Side-chain swaps in an antibody Fv modelled against a DUF3168 domain-containing protein

The target was a DUF3168 domain-containing protein from Cetobacterium.

Target sequence: MIKEIAKLLNESELGYLASLGYSSEKSEGIFILDTNSQGVTNTSIEDSIQILVQVNDLVMDPYLKAKEISERIISILKEETGAYQVRSRYVGANSTLQIFSINFKIGGVR

Starting Fv, with the heavy chain (HC) and light chain (LC) each numbered sequentially: VH: QVQLQESGPGLVKPSETLSLTCTVSGFSMSNFVLSWIRQPPGKGLEWIGYINSSGNTDFHSPLKSRVTISVDTSKNQFSLKLSSVTAADTAVYYCAKAQLMKTPSGHRSAVIFYWGQGTLVTVSS VL: DIQMTQSPSSLSASVGDRVTITCRASENIHGLLAWYQQKQGKAPKLLLYAADTERDGVPSRFSGSGSGTDYTLTISSLQPEDFATYFCQHHGQSPWTFGQGTKLEIK

This is the structural model for those sequences.
């Protein structure tokens, strides 16, 4: 699931490599985390996924850049995947990074 | 959706200038990295150079003194010129579109996702 | 310019075999390596980039690994359609040089 999302994002010209897992809180990039998998019914599951968009303070207008990338990712998720309950929030700055979080759910079959 | 098509003369005389055009569609002319690559018959791939949307260029060092790469954004066209050609410049010539990706370690990179069909250019008297 | 050296230059294998092709860079390229497949008479196609990241639509039998100067492409169970020439390329800081290629022939 998260691997297919990474491939989709990497082909969308977002300017950063979309990576599985979190490498460092000081690294800029797009990070895809599978935070939970729950049974919704006996035959279906629901994965909770987080995408972090982190842009370095040294980039011109890093908040606006991170926001723009996040909005593009949300559009891709809604148009190209079965993602639902898609929410984004500005996490804030961490040292030299501007950070947005996109949280969503995606269904599957056991 | 991304399309690239090379065009130009198939035959060029020694000492003259090889001139090729790549006509493109399916991506923004305000954000691109376009490379030229060649392949002599039966041999490997040789990267020639690139141009990006800021007008920056770089070239394979042995070819640098003979190569010009340019873009006409109003026509969606890229141009390759290679001067003073010899039989060693006989090859299939490709244009190819890359995507810029910055890695978590901070390294900038350009990955070729799309290739044109290629066009054979023969250098012969 | 960074030199990319592939090994072997050619190789024969049977359907179902595990195949490994190596690529060595003349200096550290920090995992910024792509692999391309080229079938005879066709343009190359991107298989992997960033050493181990698959392009969408690439079969799972293709995998990449490596770091520093040494990288590998592995085909875990060779199929008839995998008969092709394979090229590596570093894709970090330009110039973006290719390896000389590995021709894979199916017995």
């Amino acid at each position: 699931m998260i691997k297919e999302i990474a491939k989709l994002l990497n082909e969308s010209e977002l300017g950063y490599l979309a990576s599985l897992g979190y490498s460092s809180e000081k690294s800029e990039g797009i990070f895809i985390l599978d935070t939970n998998s729950q049974g919704v019914t006996n035959t279906s599951i629901e994965d909770s996924i987080q995408i972090l968009v982190q842009v370095n303070d040294l980039v011109m207008d890093p908040y606006l850049k991170a926001k723009e990338i996040s909005e593009r990712i949300i559009s891709i998720l809604k148009e190209e995947t079965g993602a639902y309950q898609v929410r984004s929030r500005y996490v804030g700055a961490n040292s030299t990074l501007q950070i947005f979080s996109i949280n969503f759910k995606i269904g599957g079959v056991r | 959706q991304v399309q690239l098509q090379e065009s130009g003369p198939g035959l060029v005389k020694p000492s003259e200038t090889l001139s090729l055009t790549c006509t493109v569609s399916g991506f923004s002319m305000s954000n691109f990295v376009l490379s030229w690559i060649r392949q002599p018959p039966g041999k490997g791939l040789e990267w020639i150079g690139y141009i990006n949307s800021s007008g920056n260029t770089d070239f394979h060092s042995p070819l640098k003194s003979r190569v010009t790469i340019s873009v006409d954004t109003s026509k969606n066209q890229f141009s390759l010129k290679l001067s003073s050609v010899t039989a060693a410049d006989t090859a299939v010539y490709y244009c190819a579109k890359a995507q810029l990706m910055k890695t978590p370690s901070g390294h900038r990179s350009a990955v070729i996702f799309y290739w044109g069909q290629g066009t054979l250019v023969t250098v012969s008297s | 310019d960074i030199q990319m050296t592939q090994s072997p230059s050619s190789l024969s294998a049977s359907v179902g075999d595990r195949v490994t092709i190596t690529c060595r860079a003349s200096e550290n390229i920090h995992g910024l390596l792509a692999w391309y497949q080229q079938k005879q008479g066709k343009a190359p196609k991107l298989l992997l980039y960033a050493a181990d990241t698959e392009r969408d639509g690439v079969p799972s039998r293709f995998s990449g690994s490596g770091s520093g100067t040494d990288y590998t492409l592995t085909i875990s169970s060779l199929q008839p359609e995998d008969f092709a020439t394979y090229f590596c390329q570093h894709h970090g800081q330009s110039p973006w040089t290719f390896g000389q290629g590995t021709k894979l022939e199916i017995k």

All structures and outcomes here came from computational predictions, not from measurements of binding.

Round 1 swapped K to R at HC position 102, in CDR-H3, and gave a large predicted loss. The lysine had formed backbone hydrogen bonds with target G15 and L17, lain against Y16 and made a salt bridge with E28. Arginine kept the charge, but the variant could not be placed reliably, leaving the cause unclear.

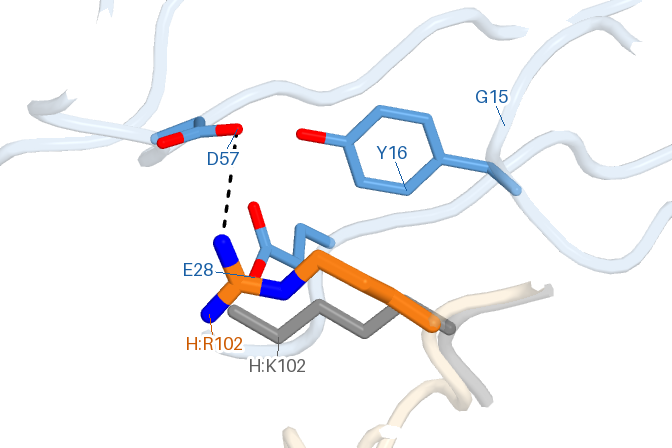
K to R at HC position 102 near target G15, Y16, E28 and D57, with the old side chain gray, the new one orange and target residues blue. In every panel, a dashed line is a polar contact in that particular model; some don't hold up in repeat predictions, and the text doesn't count them.

In round 2, S to A at HC position 109 produced a predicted gain and entered the parent sequence. Neither residue touched the target consistently, so contacts did not explain the benefit of this CDR-H3 swap.

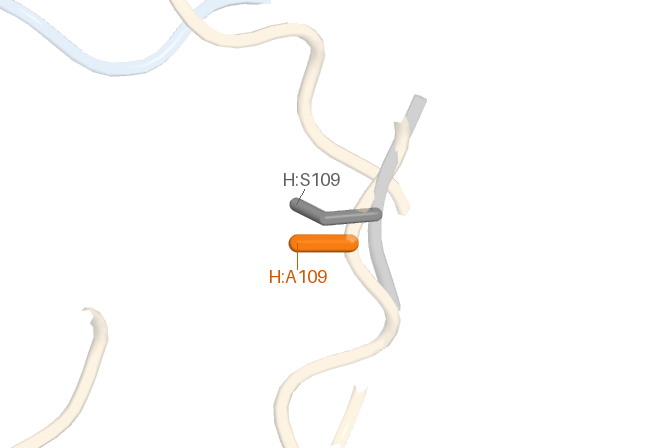
S to A at HC position 109, with no target residue close enough to draw.

Round 3 changed K to Y at HC position 97, at a large predicted loss. This CDR-H3 lysine had formed a salt bridge with target E13, which neutral tyrosine could not reproduce. No dependable complex emerged, suggesting that the charge pair mattered or the ring fitted poorly.

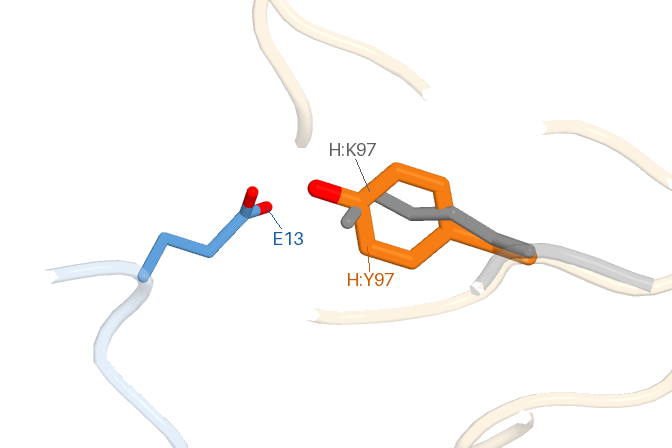
K to Y at HC position 97, overlaid on the earlier pose beside target E13.

Round 4 combined Q to R at HC position 99 with D to Y at LC position 56, and the result was a predicted loss. In CDR-H3, arginine kept glutamine's hydrogen bond to the target N10 backbone and added one to that of E11. In CDR-L2, tyrosine removed a negative charge near target E4 and E11. However, HC M101 lost contact with target N10, HC F113 with E11, and LC Y49 lost its hydrogen bond to N10. These changes may have outweighed the new contacts.

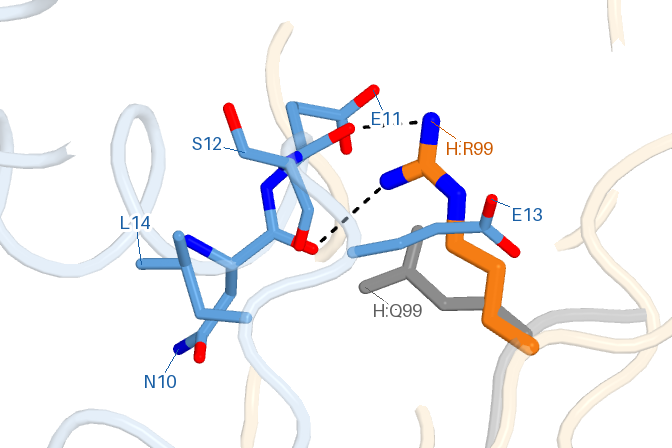
Q to R at HC position 99, with target N10 through L14.

Round 5 paired T to V at HC position 103 with Y to E at LC position 49, for a large predicted loss. HC T103 had only grazed target L17, whereas the framework residue LC Y49 had rested against target N10 and hydrogen-bonded to it. Losing the ring was a plausible cause, but the placement was uncertain and neither swap was isolated.

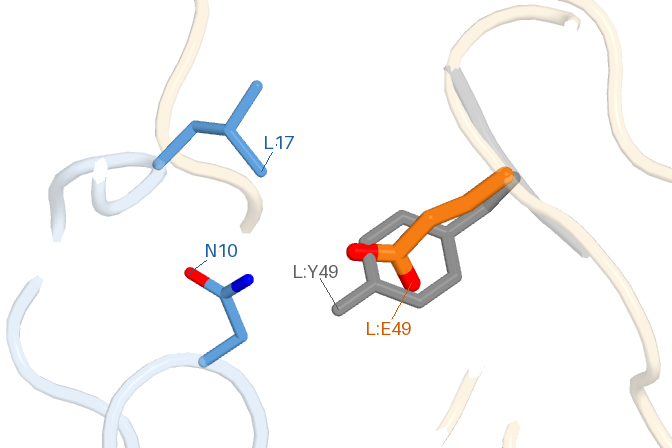
Y to E at LC position 49, overlaid on the earlier pose near target N10 and L17.

Round 6 repeated K to R at HC position 102, now with HC A109 present, and returned a predicted loss. This time the complex could be modelled. Arginine retained the backbone bonds and the salt bridge to target E28 but no longer lay snugly against that residue, while HC M101 shifted from target N10 to Y16. The site appeared to prefer the shape of lysine.

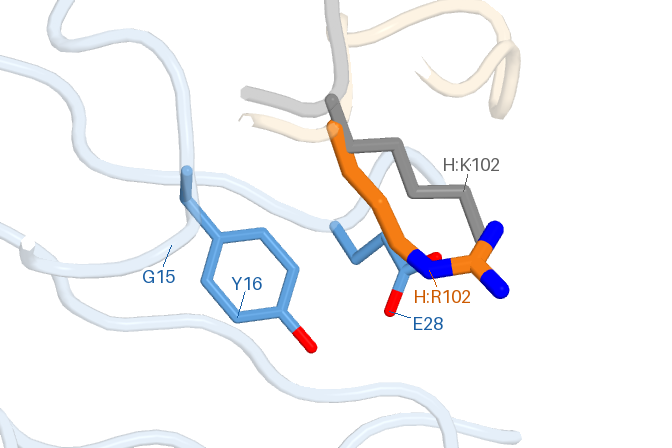
K to R at HC position 102, with target G15, Y16 and E28.

In round 7, K to Y at HC position 97 and M to T at HC position 101 together brought a large predicted loss. They removed the charge paired with target E13 and shortened a side chain that had contacted target N10 and L17. No reliable pose resulted. Because the tyrosine swap had done the same alone, little could be concluded about threonine.

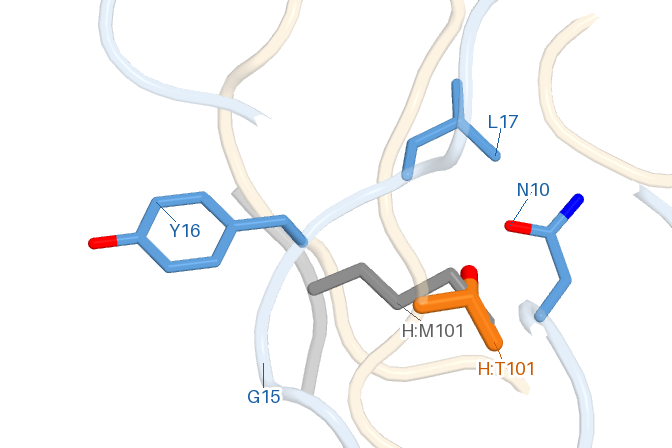
M to T at HC position 101, overlaid on the earlier pose near target N10, G15, Y16 and L17.

Round 8 tried Q to K at HC position 99 and gave a predicted loss. Lysine made a salt bridge with target E11, and the hydrogen bond from this position moved from the N10 backbone to that of E11. Meanwhile, LC D56 lost its own backbone bond to target E11, and HC M101 again traded N10 for Y16. The new charge pair apparently did not compensate for the disturbance.

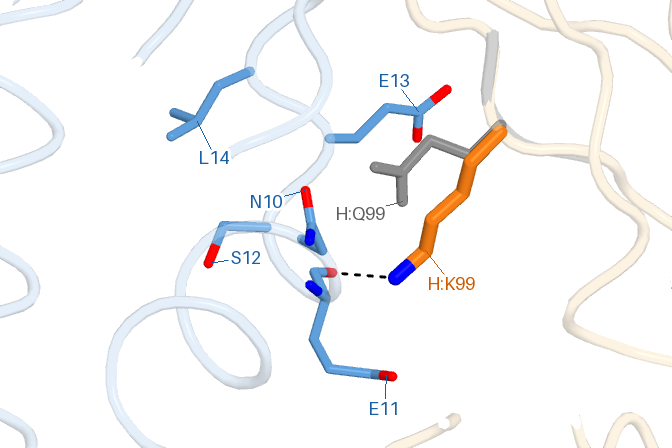
Q to K at HC position 99, with target N10 through L14.

Round 9 introduced T to S at HC position 103 and F to Y at HC position 113, with a large predicted loss. In CDR-H3, T103 had brushed target L17 and F113 had sat against target E11. The added hydroxyl may have been hard to accommodate, but without a trustworthy model neither swap could be singled out.

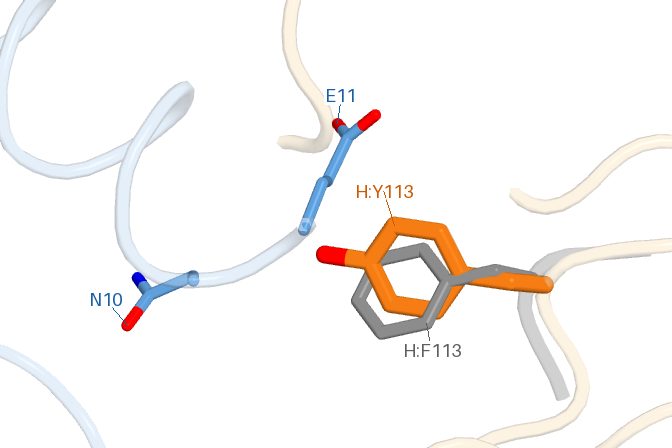
F to Y at HC position 113, overlaid on the earlier pose near target N10 and E11.

Round 10 joined Q to F at HC position 99 with T to F at LC position 53, yielding a predicted gain, and both passed into the parent sequence. HC F99 gave up the hydrogen bond to target N10 but lay against both E11 and E13. In CDR-L2, F53 lightly touched target A6, K7, N10 and A18, where threonine had grazed only N10. The rings may have helped by covering more surface, though their separate contributions were unknown.

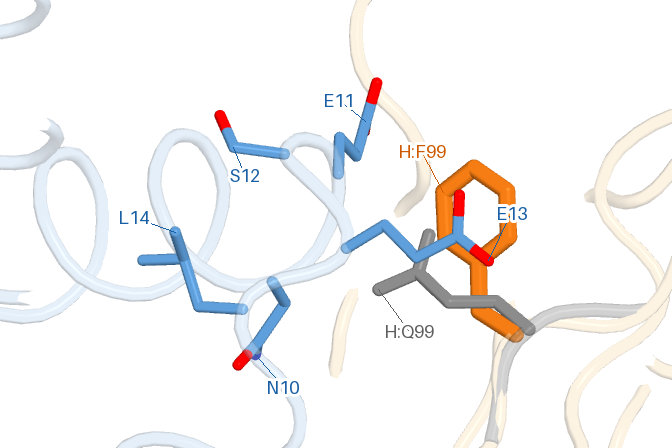
Q to F at HC position 99, with target N10 through L14.

In round 11, Y to N at LC position 49 and F to Y at LC position 53 led to a large predicted loss. LC Y49 had hydrogen-bonded to target N10 and contacted L17, while F53 had skimmed the neighbouring surface. Both swaps increased polarity, which may have suited this patch poorly, but the variant found no convincing pose.

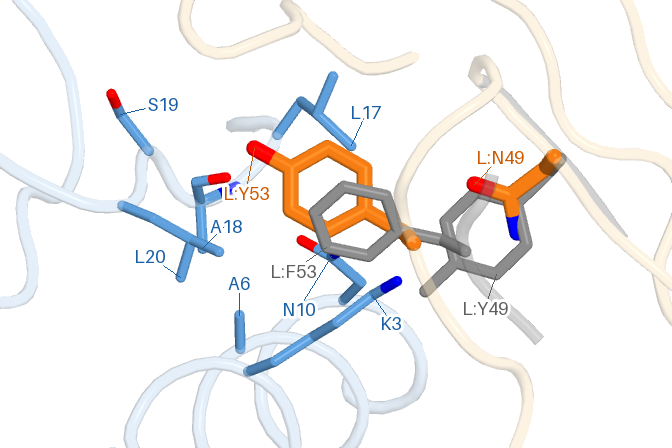
Y to N at LC position 49 and F to Y at LC position 53, overlaid on the earlier pose near target K3, A6, N10 and L17 through L20.

Round 12 swapped E to Q at LC position 54, in CDR-L2, with essentially no predicted change. Salt bridges to target K3 and K7 gave way to a hydrogen bond with K7, suggesting that a neutral polar group could serve here. The parent sequence kept glutamate.

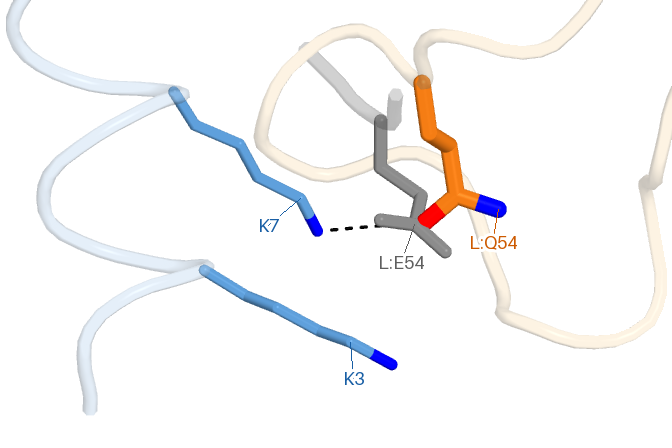
E to Q at LC position 54, with target K3 and K7.

Round 13 changed Y to M at LC position 49 and left the prediction about level. Methionine preserved contact with target L17 but not N10. HC F113 picked up target N10 and LC R55 formed a salt bridge with E11, while LC E54 lost its bridge to K7. These exchanges may have balanced out, and the parent sequence kept tyrosine.

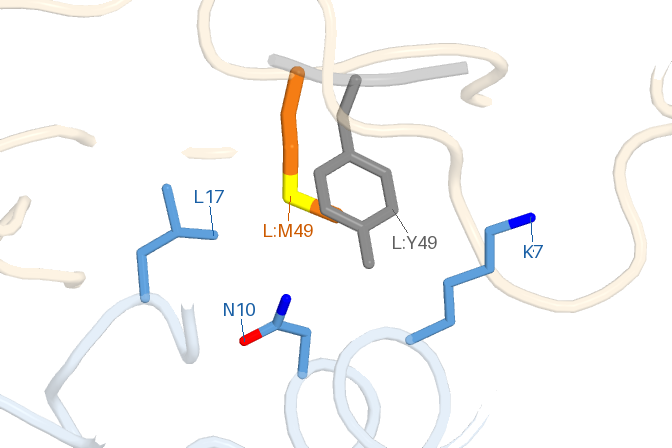
Y to M at LC position 49, with target K7, N10 and L17.

In round 14, F to D at HC position 99 caused a large predicted loss. The swap replaced the ring lying against target E11 and E13 with a short acidic side chain. Repulsion and lost surface contact were likely reasons, although the complex could not be modelled reliably.

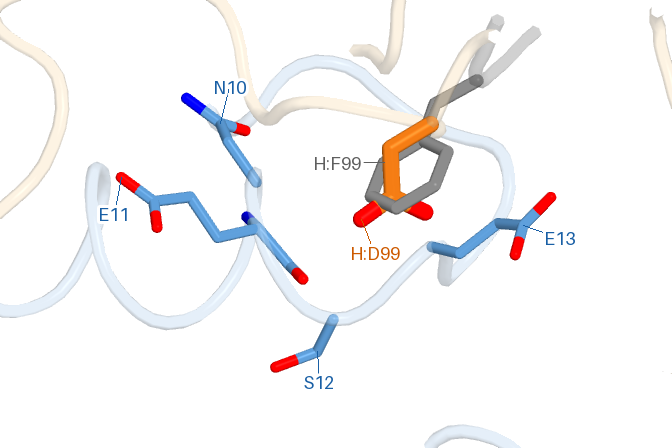
F to D at HC position 99, overlaid on the earlier pose near target N10 through E13.

Round 15 combined V to Y at HC position 33 with D to I at LC position 56, for a predicted gain that carried both into the parent sequence. Neither CDR-H1 residue made lasting contact with the target. LC I56 kept the backbone hydrogen bond to target E11, removed the like charge beside it and nestled against K7, L8 and E11. LC F53 also reached target K3. Isoleucine offered the more visible explanation, but it was not tested alone.

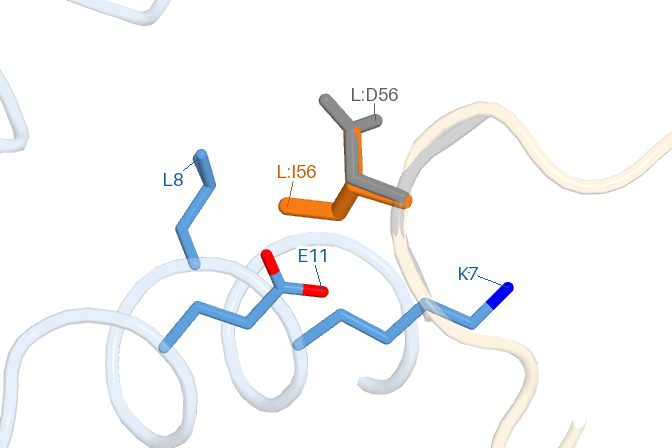
D to I at LC position 56, with target K7, L8 and E11.

Round 16 paired T to W at HC position 103 with E to Y at LC position 54 and gave a predicted loss. Tryptophan made fuller contact with target L17, but tyrosine forfeited the salt bridges to K3 and K7 and only brushed K7 and E11. HC M101 and LC Y49 also lost close contact with target N10. Since glutamine had been tolerated at LC position 54, added bulk seemed a likelier cause than lost charge alone.

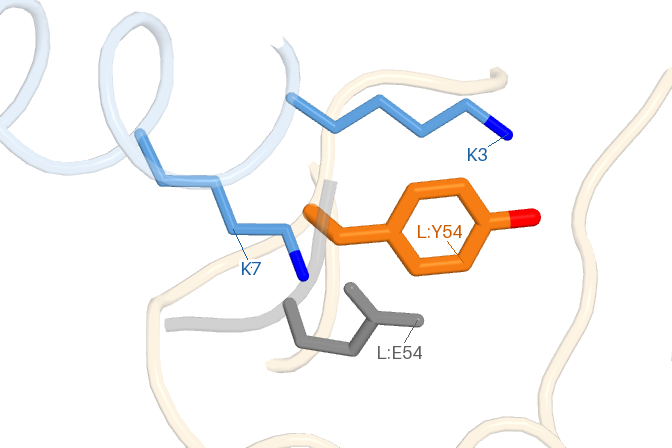
E to Y at LC position 54, with target K3 and K7.

The best design was the parent sequence from round 15, carrying HC Y33, F99 and A109 and LC F53 and I56. It showed a large predicted gain over the start and a confidently modelled interface.

Final Fv: VH: QVQLQESGPGLVKPSETLSLTCTVSGFSMSNFYLSWIRQPPGKGLEWIGYINSSGNTDFHSPLKSRVTISVDTSKNQFSLKLSSVTAADTAVYYCAKAFLMKTPSGHRAAVIFYWGQGTLVTVSS VL: DIQMTQSPSSLSASVGDRVTITCRASENIHGLLAWYQQKQGKAPKLLLYAADFERIGVPSRFSGSGSGTDYTLTISSLQPEDFATYFCQHHGQSPWTFGQGTKLEIK

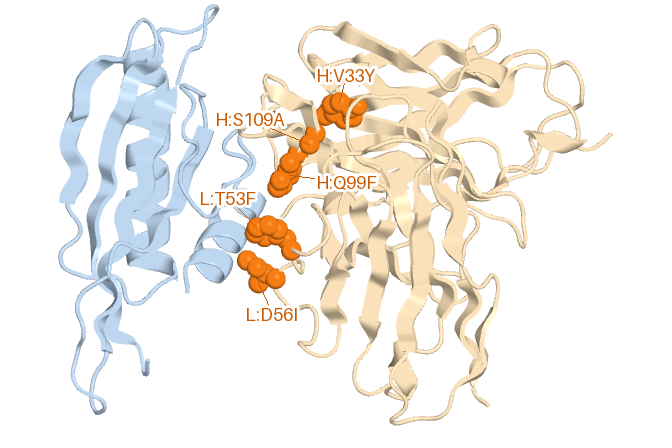
The whole final complex, with the target pale blue, the binder pale orange and side chains that differ from the start as orange spheres.

Overall, the predictions favored an interface carried by CDR-H3, CDR-L2 and LC position 49. On the HC, they favored lysine at 97 for target E13, and lysine at 102 for target E28, with its backbone bonded to G15 and L17. The best design also set HC M101 against target N10, Y16 and L17, P104 against S19 and F31, and F113 against E11. On the LC, tyrosine or methionine at 49 covered target L17, and glutamate or glutamine at 54 engaged K7. Nonpolar side chains at HC 99 and LC 53 and 56 were favored as parts of paired swaps, and alanine at HC 109 helped without evident contact.

The predictions disfavored tyrosine at HC 97, arginine at HC 102 and either charge at HC 99, even where a salt bridge formed. Paired swaps also argued, less firmly, against small polar residues at LC 49 and against bulky rings at HC 103 and LC 54 together.